The binder covers an exposed strand edge and the neighboring helices of a bacterial [ribosomal protein bS18]-alanine N-acetyltransferase, a surface that mixes hydrophobic patches with charged side chains. A 63-residue minibinder, it pairs its first strand with that edge and rests its helix against one of the target's.

Target sequence: MTLGDLDEVMAIERASFAYPWSSRFFLQEFQVECARSILVEIDGKIIGYVLFWLLPEGVDIHNLAVRSEYRRRGIGRTLLEQVILEALRRSSVRVTLEVRKSNLAAQKLYESAGFVATGIRRAYYSDDGEDALTMALDLAPSAQR

Starting binder: MSELKIRKYRASKPFIDDDGRYWWQVYNETEGEDEYEEITKEEYEELAELAKAAKKIVKKRRL

Backbone model:
């Protein structure tokens, strides 16, 4: 995403999370060499975004949000599918993420895309000490043609 | 006409050109080209400072 995108992204972020990323944290994340971003727009407006890392051993999703007015229209699934396509293009073996145990809607979204729970990181979220559910999608290294 | 448009980007960086102007550069994977946004000296200094922190964060997460 660009600097010009940041104000719209911050509006979605603040509306989506009790403990949103700061604008400075986004700007820092944009400069991580392995970091990637995907945005979805409708009529020139940003509707959702995903930030993820491309690592040698896999893809790690760091943040995903959809504007509240557009939820339940498949935008979150579209963002996930784009990340999965990037992982496949790079022959990654898996996509991983952490999600709050209380965030049942996000867990259901990830499960619908084939992610499965792999473990728990206790007190993972420093803001309130909530546990994280770890989830992964295994991209079997089959002979893709 | 409510169609989804998708934009894909790599990592970004601030830099100073040969004329002393300040820029934010990002590769747009969707269009297959770099995008440039001119920034102020003050914005450059802030972004360059955050770049140092971003390198430290990556090292910690890889341990």
């Amino acid at each position: 995403m660009t600097l010009g995108d940041l104000d719209e992204v911050m509006a979605i972020e603040r509306a989506s999370f009790a403990y949103p990323w700061s604008s400075r944290f986004f700007l820092q994340e944009f400069q991580v060499e392995c970091a990637r971003s995907i945005l979805v727009e409708i009529d020139g407006k940003i509707i959702g975004y995903v930030l993820f890392w491309l690592l040698p051993e896999g893809v790690d999703i760091h943040n995903l949000a959809v504007r509240s007015e557009y939820r339940r229209r498949g935008i979150g699934r579209t963002l996930l599918e784009q990340v999965i396509l990037e992982a496949l293009r790079r022959s990654s073996v898996r996509v991983t993420l952490e999600v709050r145990k209380s965030n049942l809607a996000a867990q259901k979204l990830y499960e619908s895309a084939g992610f499965v729970a792999t473990g728990i990181r206790r007190a993972y979220y420093s803001d309130d000490g909530e546990d994280a559910l770890t989830m992964a999608l295994d991209l079997a290294p089959s002979a893709q043609r | 006409m409510s169609e989804l448009k998708i934009r894909k980007y790599r990592a970004s960086k601030p830099f100073i050109d040969d004329d002393g102007r300040y820029w934010w550069q990002v590769y747009n994977e969707t269009e297959g080209e770099d995008e440039y946004e001119e920034i102020t000296k003050e914005e450059y200094e802030e972004l360059a400072e955050l770049a140092k922190a971003a390198k430290k964060i990556v090292k910690k997460r890889r341990l």

All structures and outcomes here are computed predictions, not experimental measurements. Each design makes one edit to the parent sequence, the best binder so far.

## Design 1: Lys8→Ile

Lys8, on the binder's first strand, touches target Ile38, hydrogen-bonds to Gln82 and forms a salt bridge with Glu86, close to the like-charged Arg89. Is Lys8→Ile affinity-enhancing, affinity-reducing or neutral?

Prediction: Affinity-reducing. Isoleucine keeps only the contact with target Ile38, so the lost polar bonds may outweigh any relief from repulsion in this setting. The parent sequence stays.

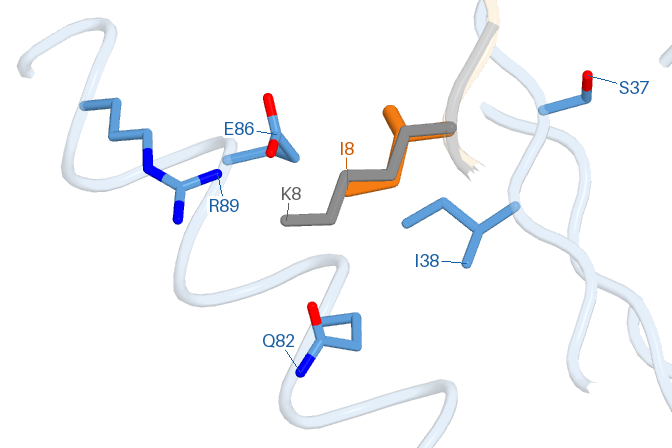
Lys8→Ile, old side chain gray and new orange, with target Ile38, Gln82, Glu86 and Arg89 in blue. The close-ups each come from a single predicted structure, whose polar contacts are dashed; the discussion ignores those that don't recur across predictions.

## Design 2: Lys5→Arg

On the same strand, binder Lys5 pairs its backbone with that of target Glu41. Would Lys5→Arg be worth keeping?

Prediction: Not especially; modelled binding barely changes. The pairing survives, as expected of a bond that uses no side chain. Elsewhere, binder Ile57 meets target Trp53.

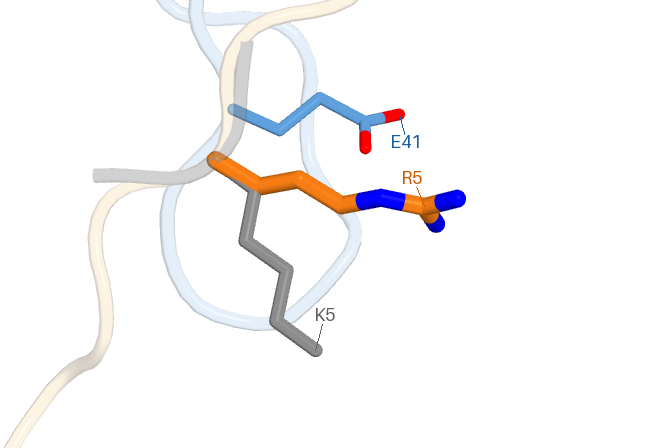
Lys5→Arg beside target Glu41.

## Design 3: Val58→Ile

Val58, in the binder's C-terminal tail, grazes target Val32 and Trp53. Is Val58→Ile expected to enhance or reduce affinity?

Prediction: Expected to do neither. Isoleucine settles against target Trp53, and binder Arg61 reaches target His62, but this extra packing apparently adds little.

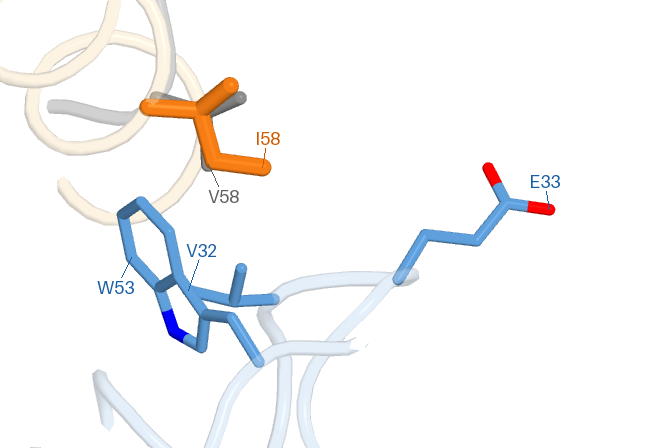
Val58→Ile with target Val32, Glu33 and Trp53.

## Design 4: Trp24→His

Trp24, on the binder's third strand, lies against target Leu3, Phe30 and Gln31. Would Trp24→His compromise the binder's hold?

Prediction: Unlikely; the modelled hold stays about the same. The smaller ring touches only target Leu3, suggesting that the other contacts are dispensable.

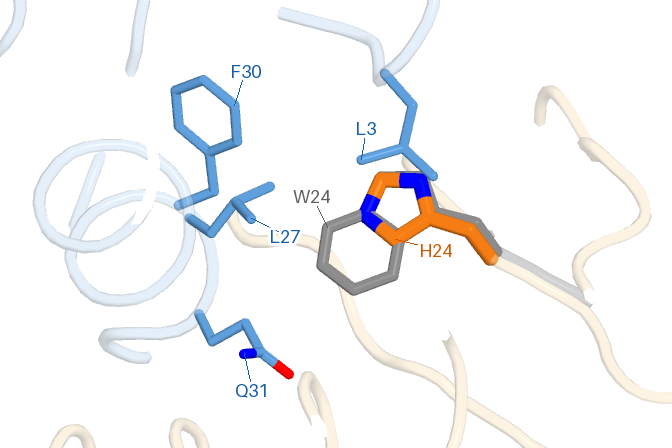
Trp24→His with target Leu3, Phe30 and Gln31.

## Design 5: Ile39→Tyr

Ile39, in a binder loop, only brushes target Leu3. Does Ile39→Tyr weaken or strengthen the grip?

Prediction: It greatly weakens the computed grip, and Ile39 stays. No reliable bound arrangement emerges, so contacts cannot explain the result. The bulky ring may disturb the binder's own fold.

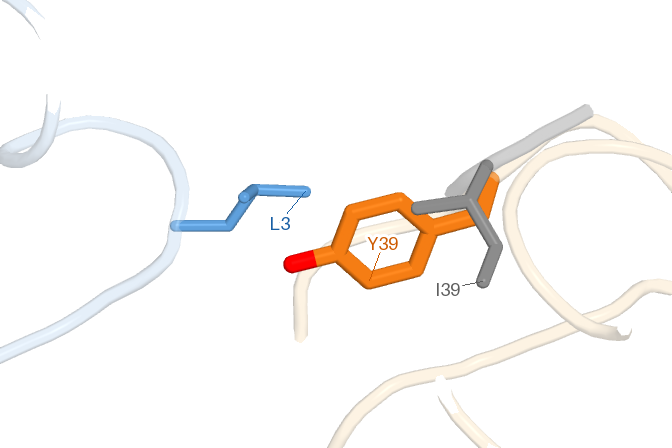
Ile39→Tyr near target Leu3.

## Design 6: Ile57→Arg

Just past the binder's helix, Ile57 makes glancing contact with target Gln28. Does Ile57→Arg count as affinity-enhancing, affinity-reducing or neutral?

Prediction: Affinity-enhancing, and the edit joins the parent sequence. Arginine forms a salt bridge with target Glu29 and lies against Val32 and Trp53, while binder Ala53 meets target Gln28. A long side chain with a positive tip probably suits this patch, where an acid borders hydrophobic residues.

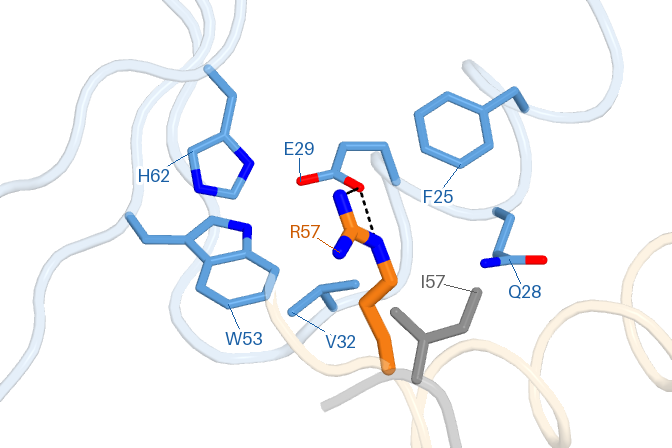
Ile57→Arg with target Gln28, Glu29, Val32 and Trp53.

## Design 7: Pro14→Leu

Pro14, on the binder's second strand, skims target Gln31. Would Pro14→Leu be worth adopting?

Prediction: Not especially; computed binding hardly moves. Leucine remains just as peripheral, which may be why. Binder Arg57 and Leu63 pick up target Phe25 and His62 respectively, while binder Glu46 loses its packing against target Arg24.

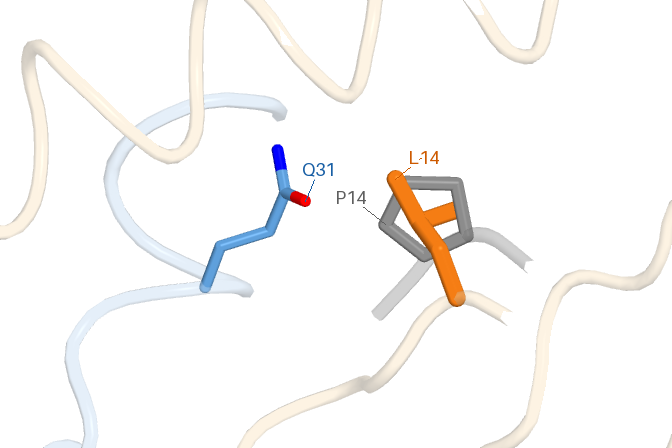
Pro14→Leu near target Gln31.

## Design 8: Arg62→Tyr

Near the tip of the binder's tail, Arg62 rests on target Tyr125. Should we expect Arg62→Tyr to enhance or reduce affinity?

Prediction: Neither is expected. The new tyrosine merely grazes target Arg121, while binder Lys59 gains contact with target His62, perhaps an even trade.

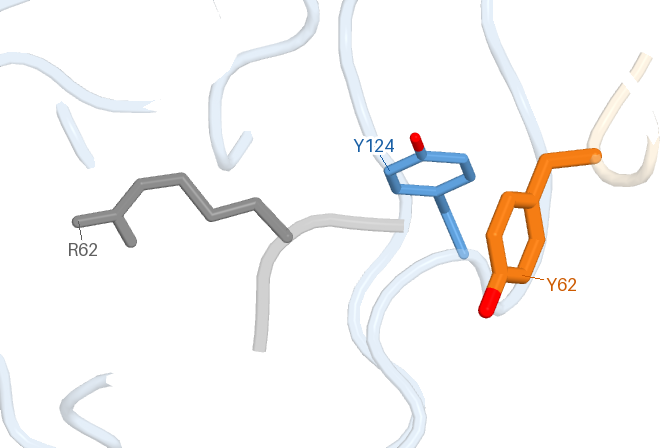
Arg62→Tyr near target Tyr124, with the old binder laid onto the new pose.

## Design 9: Ser12→Ala

Ser12, in the loop after the binder's first strand, touches target Phe30 and shares a backbone hydrogen bond with it. Would Ser12→Ala loosen the hold?

Prediction: Unlikely; the hold is predicted to tighten, and Ala12 enters the parent sequence. The backbone bond remains and the packing drops away, so contacts do not explain the gain. Removing a hydroxyl might make this spot easier to bury.

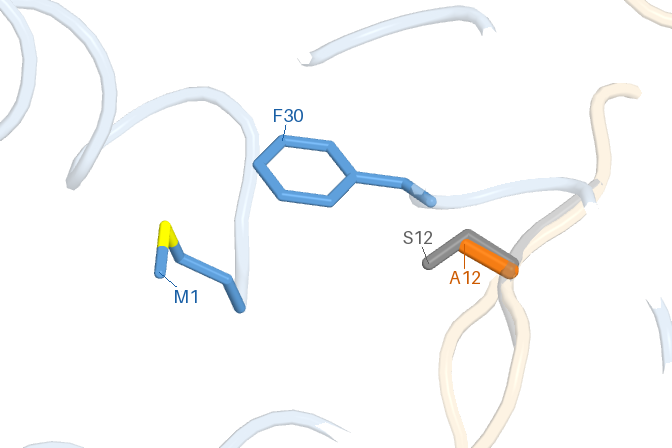
Ser12→Ala with target Met1 and Phe30.

## Design 10: Lys8→Ile

In the parent sequence, now carrying Ala12 and Arg57, Lys8 still engages target Ile38, Gln82 and Glu86. Is Lys8→Ile affinity-enhancing, affinity-reducing or neutral here?

Prediction: Neutral, and Lys8 stays. The polar bonds vanish again, but isoleucine now packs against target Glu86 as well as Ile38, possibly softening the loss. Binder Arg7 and Lys59 lose packing against target Glu41 and Asp60 respectively. The same edit can fare differently in a different background.

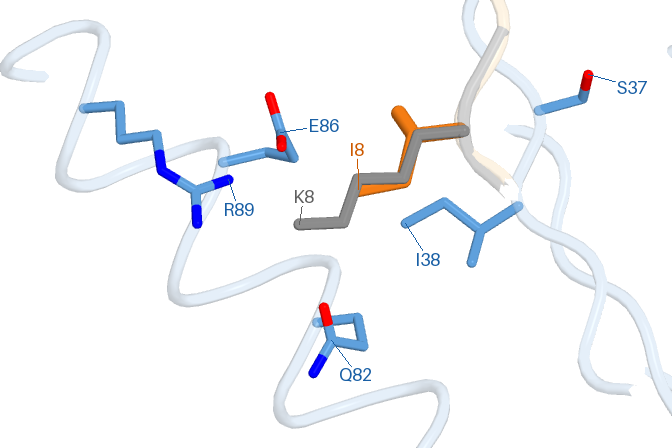
Lys8→Ile with target Ile38, Gln82 and Glu86.

## Design 11: Glu3→Leu

Glu3, in the binder's N-terminal loop, lightly touches target Glu41 and Ile42. Is Glu3→Leu worth keeping?

Prediction: Not especially; predicted binding is much the same. Leucine only skims those residues and target Asp43, probably too loosely to matter. Elsewhere, binder Arg62 gains contact with target Tyr125.

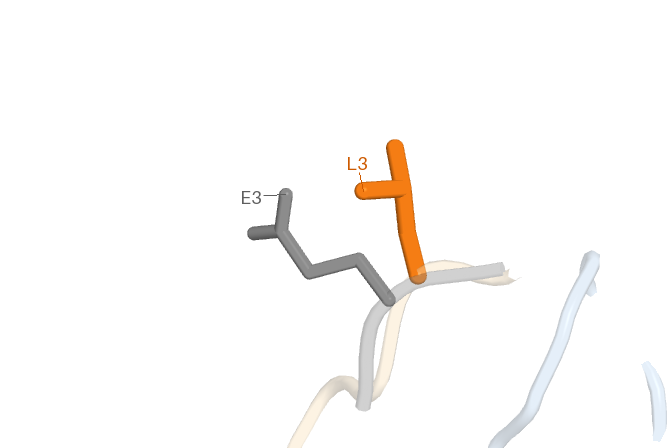
Glu3→Leu, with no target residue close enough to draw.

## Design 12: Lys5→Arg

Binder Lys5 still pairs with the backbone of target Glu41. Is Lys5→Arg expected to enhance or reduce affinity in the current parent sequence?

Prediction: Expected to do neither. Arginine makes the same bond, again suggesting that the backbone does the work here.

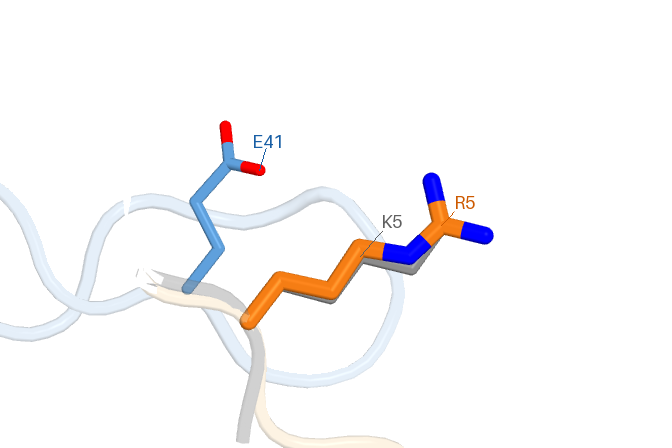
Lys5→Arg next to target Glu41.

## Design 13: Leu4→Met

Just before the binder's first strand, Leu4 sits on a hydrophobic patch of target Val40, Ile42 and Ile75. Would Leu4→Met compromise the hold?

Prediction: Unlikely; the computed hold is about level. Methionine loses target Ile75 but seems hydrophobic enough to cover the rest. Binder Leu50 also gains contact with target Arg24.

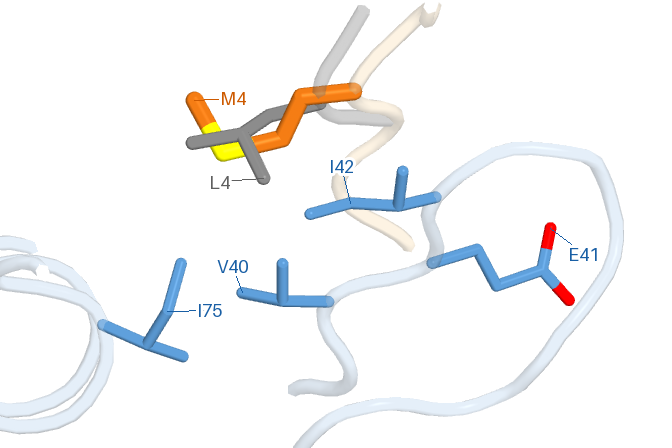
Leu4→Met with target Val40, Ile42 and Ile75.

## Design 14: Met1→Asn

The binder's first residue, Met1, has no lasting contact with the target. Does Met1→Asn weaken or strengthen the grip?

Prediction: Neither; the modelled grip is essentially unchanged. Asparagine just brushes target Asp43, and binder Lys59 loses packing against target Asp60. This end is probably too loose to contribute much.

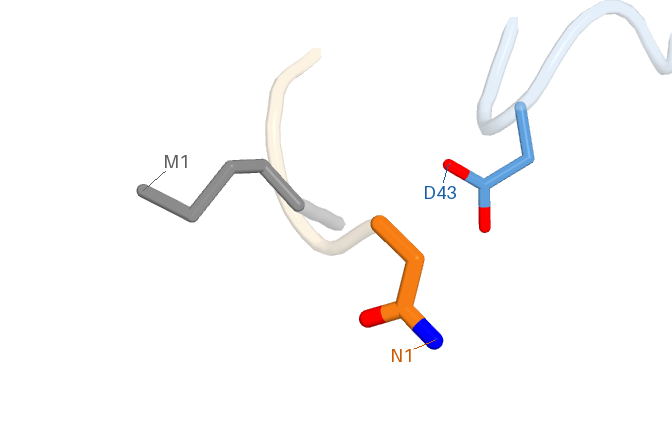
Met1→Asn near target Asp43.

## Design 15: Ala54→Phe

Ala54, on the binder's helix, sits against target Gln28, Gln31 and Val32. Would you class Ala54→Phe as affinity-enhancing, affinity-reducing or neutral?

Prediction: Affinity-reducing, so Ala54 stays. The ring trades target Gln31 for Glu29, and binder Leu4, Ala53 and Lys59 lose packing against target Ile75, Gln28 and Asp60 respectively. Such scattered losses suggest that bulk between the helices shifts the whole binder.

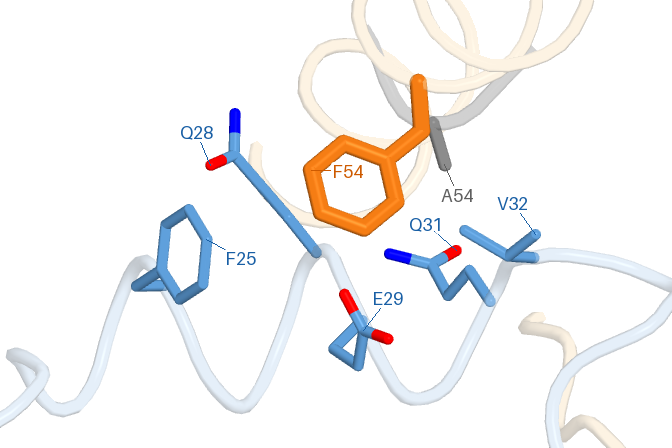
Ala54→Phe with target Gln28, Glu29, Gln31 and Val32.

## Design 16: Ser2→Tyr

Ser2, near the binder's N-terminus, grazes target Ile42 and Asp43. Would Ser2→Tyr be worth adopting?

Prediction: Not especially; expected binding barely shifts. Tyrosine leans on target Ile42, but packing at this rim apparently adds little.

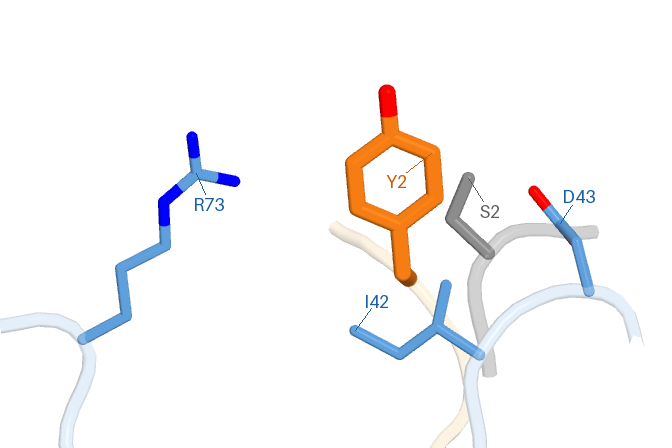
Ser2→Tyr with target Ile42, Asp43 and Arg73.

## What this target wants

The best binder overall is Design 9, which carries Ile57→Arg and Ser12→Ala and is predicted to bind better than the start.

Final binder: MSELKIRKYRAAKPFIDDDGRYWWQVYNETEGEDEYEEITKEEYEELAELAKAAKKRVKKRRL

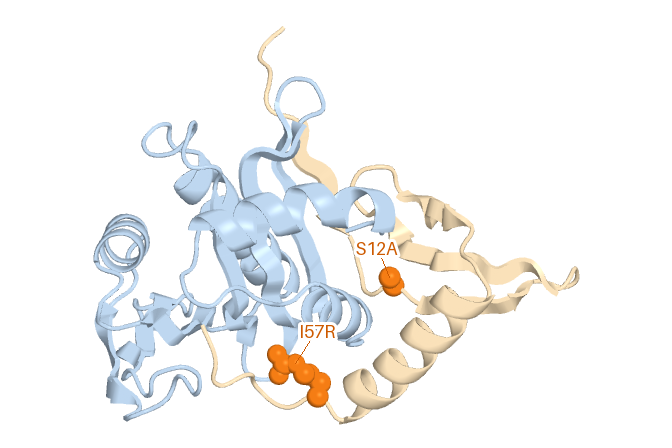
The final complex, with the target pale blue, the binder pale orange, and the side chains from Ser12→Ala and Ile57→Arg as orange spheres.

The predictions favor a binder that follows the target's strand edge, with backbone bonds from binder positions 5, 7, 9, 11 and 12 to target Glu41, Leu39, Ser37, Ala35 and Phe30. Along this stretch, position 4 takes hydrophobic leucine or methionine, and position 12 prefers alanine to serine.

They also favor positive side chains facing the target's acids, most clearly binder Arg57 at target Glu29. Binder Lys8 at target Glu86 is worth retaining, though its advantage depends on the background. The final model also bridges binder Arg7 to target Asp5 and Glu41, and binder Lys59 to target Asp60 and Glu98, but no edit tests these directly.

On the binder's helix, the predictions favor keeping position 54 small. They argue against phenylalanine there and, most strongly, against tyrosine at binder position 39, even though Ile39 scarcely meets the target. The edits tried at the binder's extreme ends offer no predicted gain.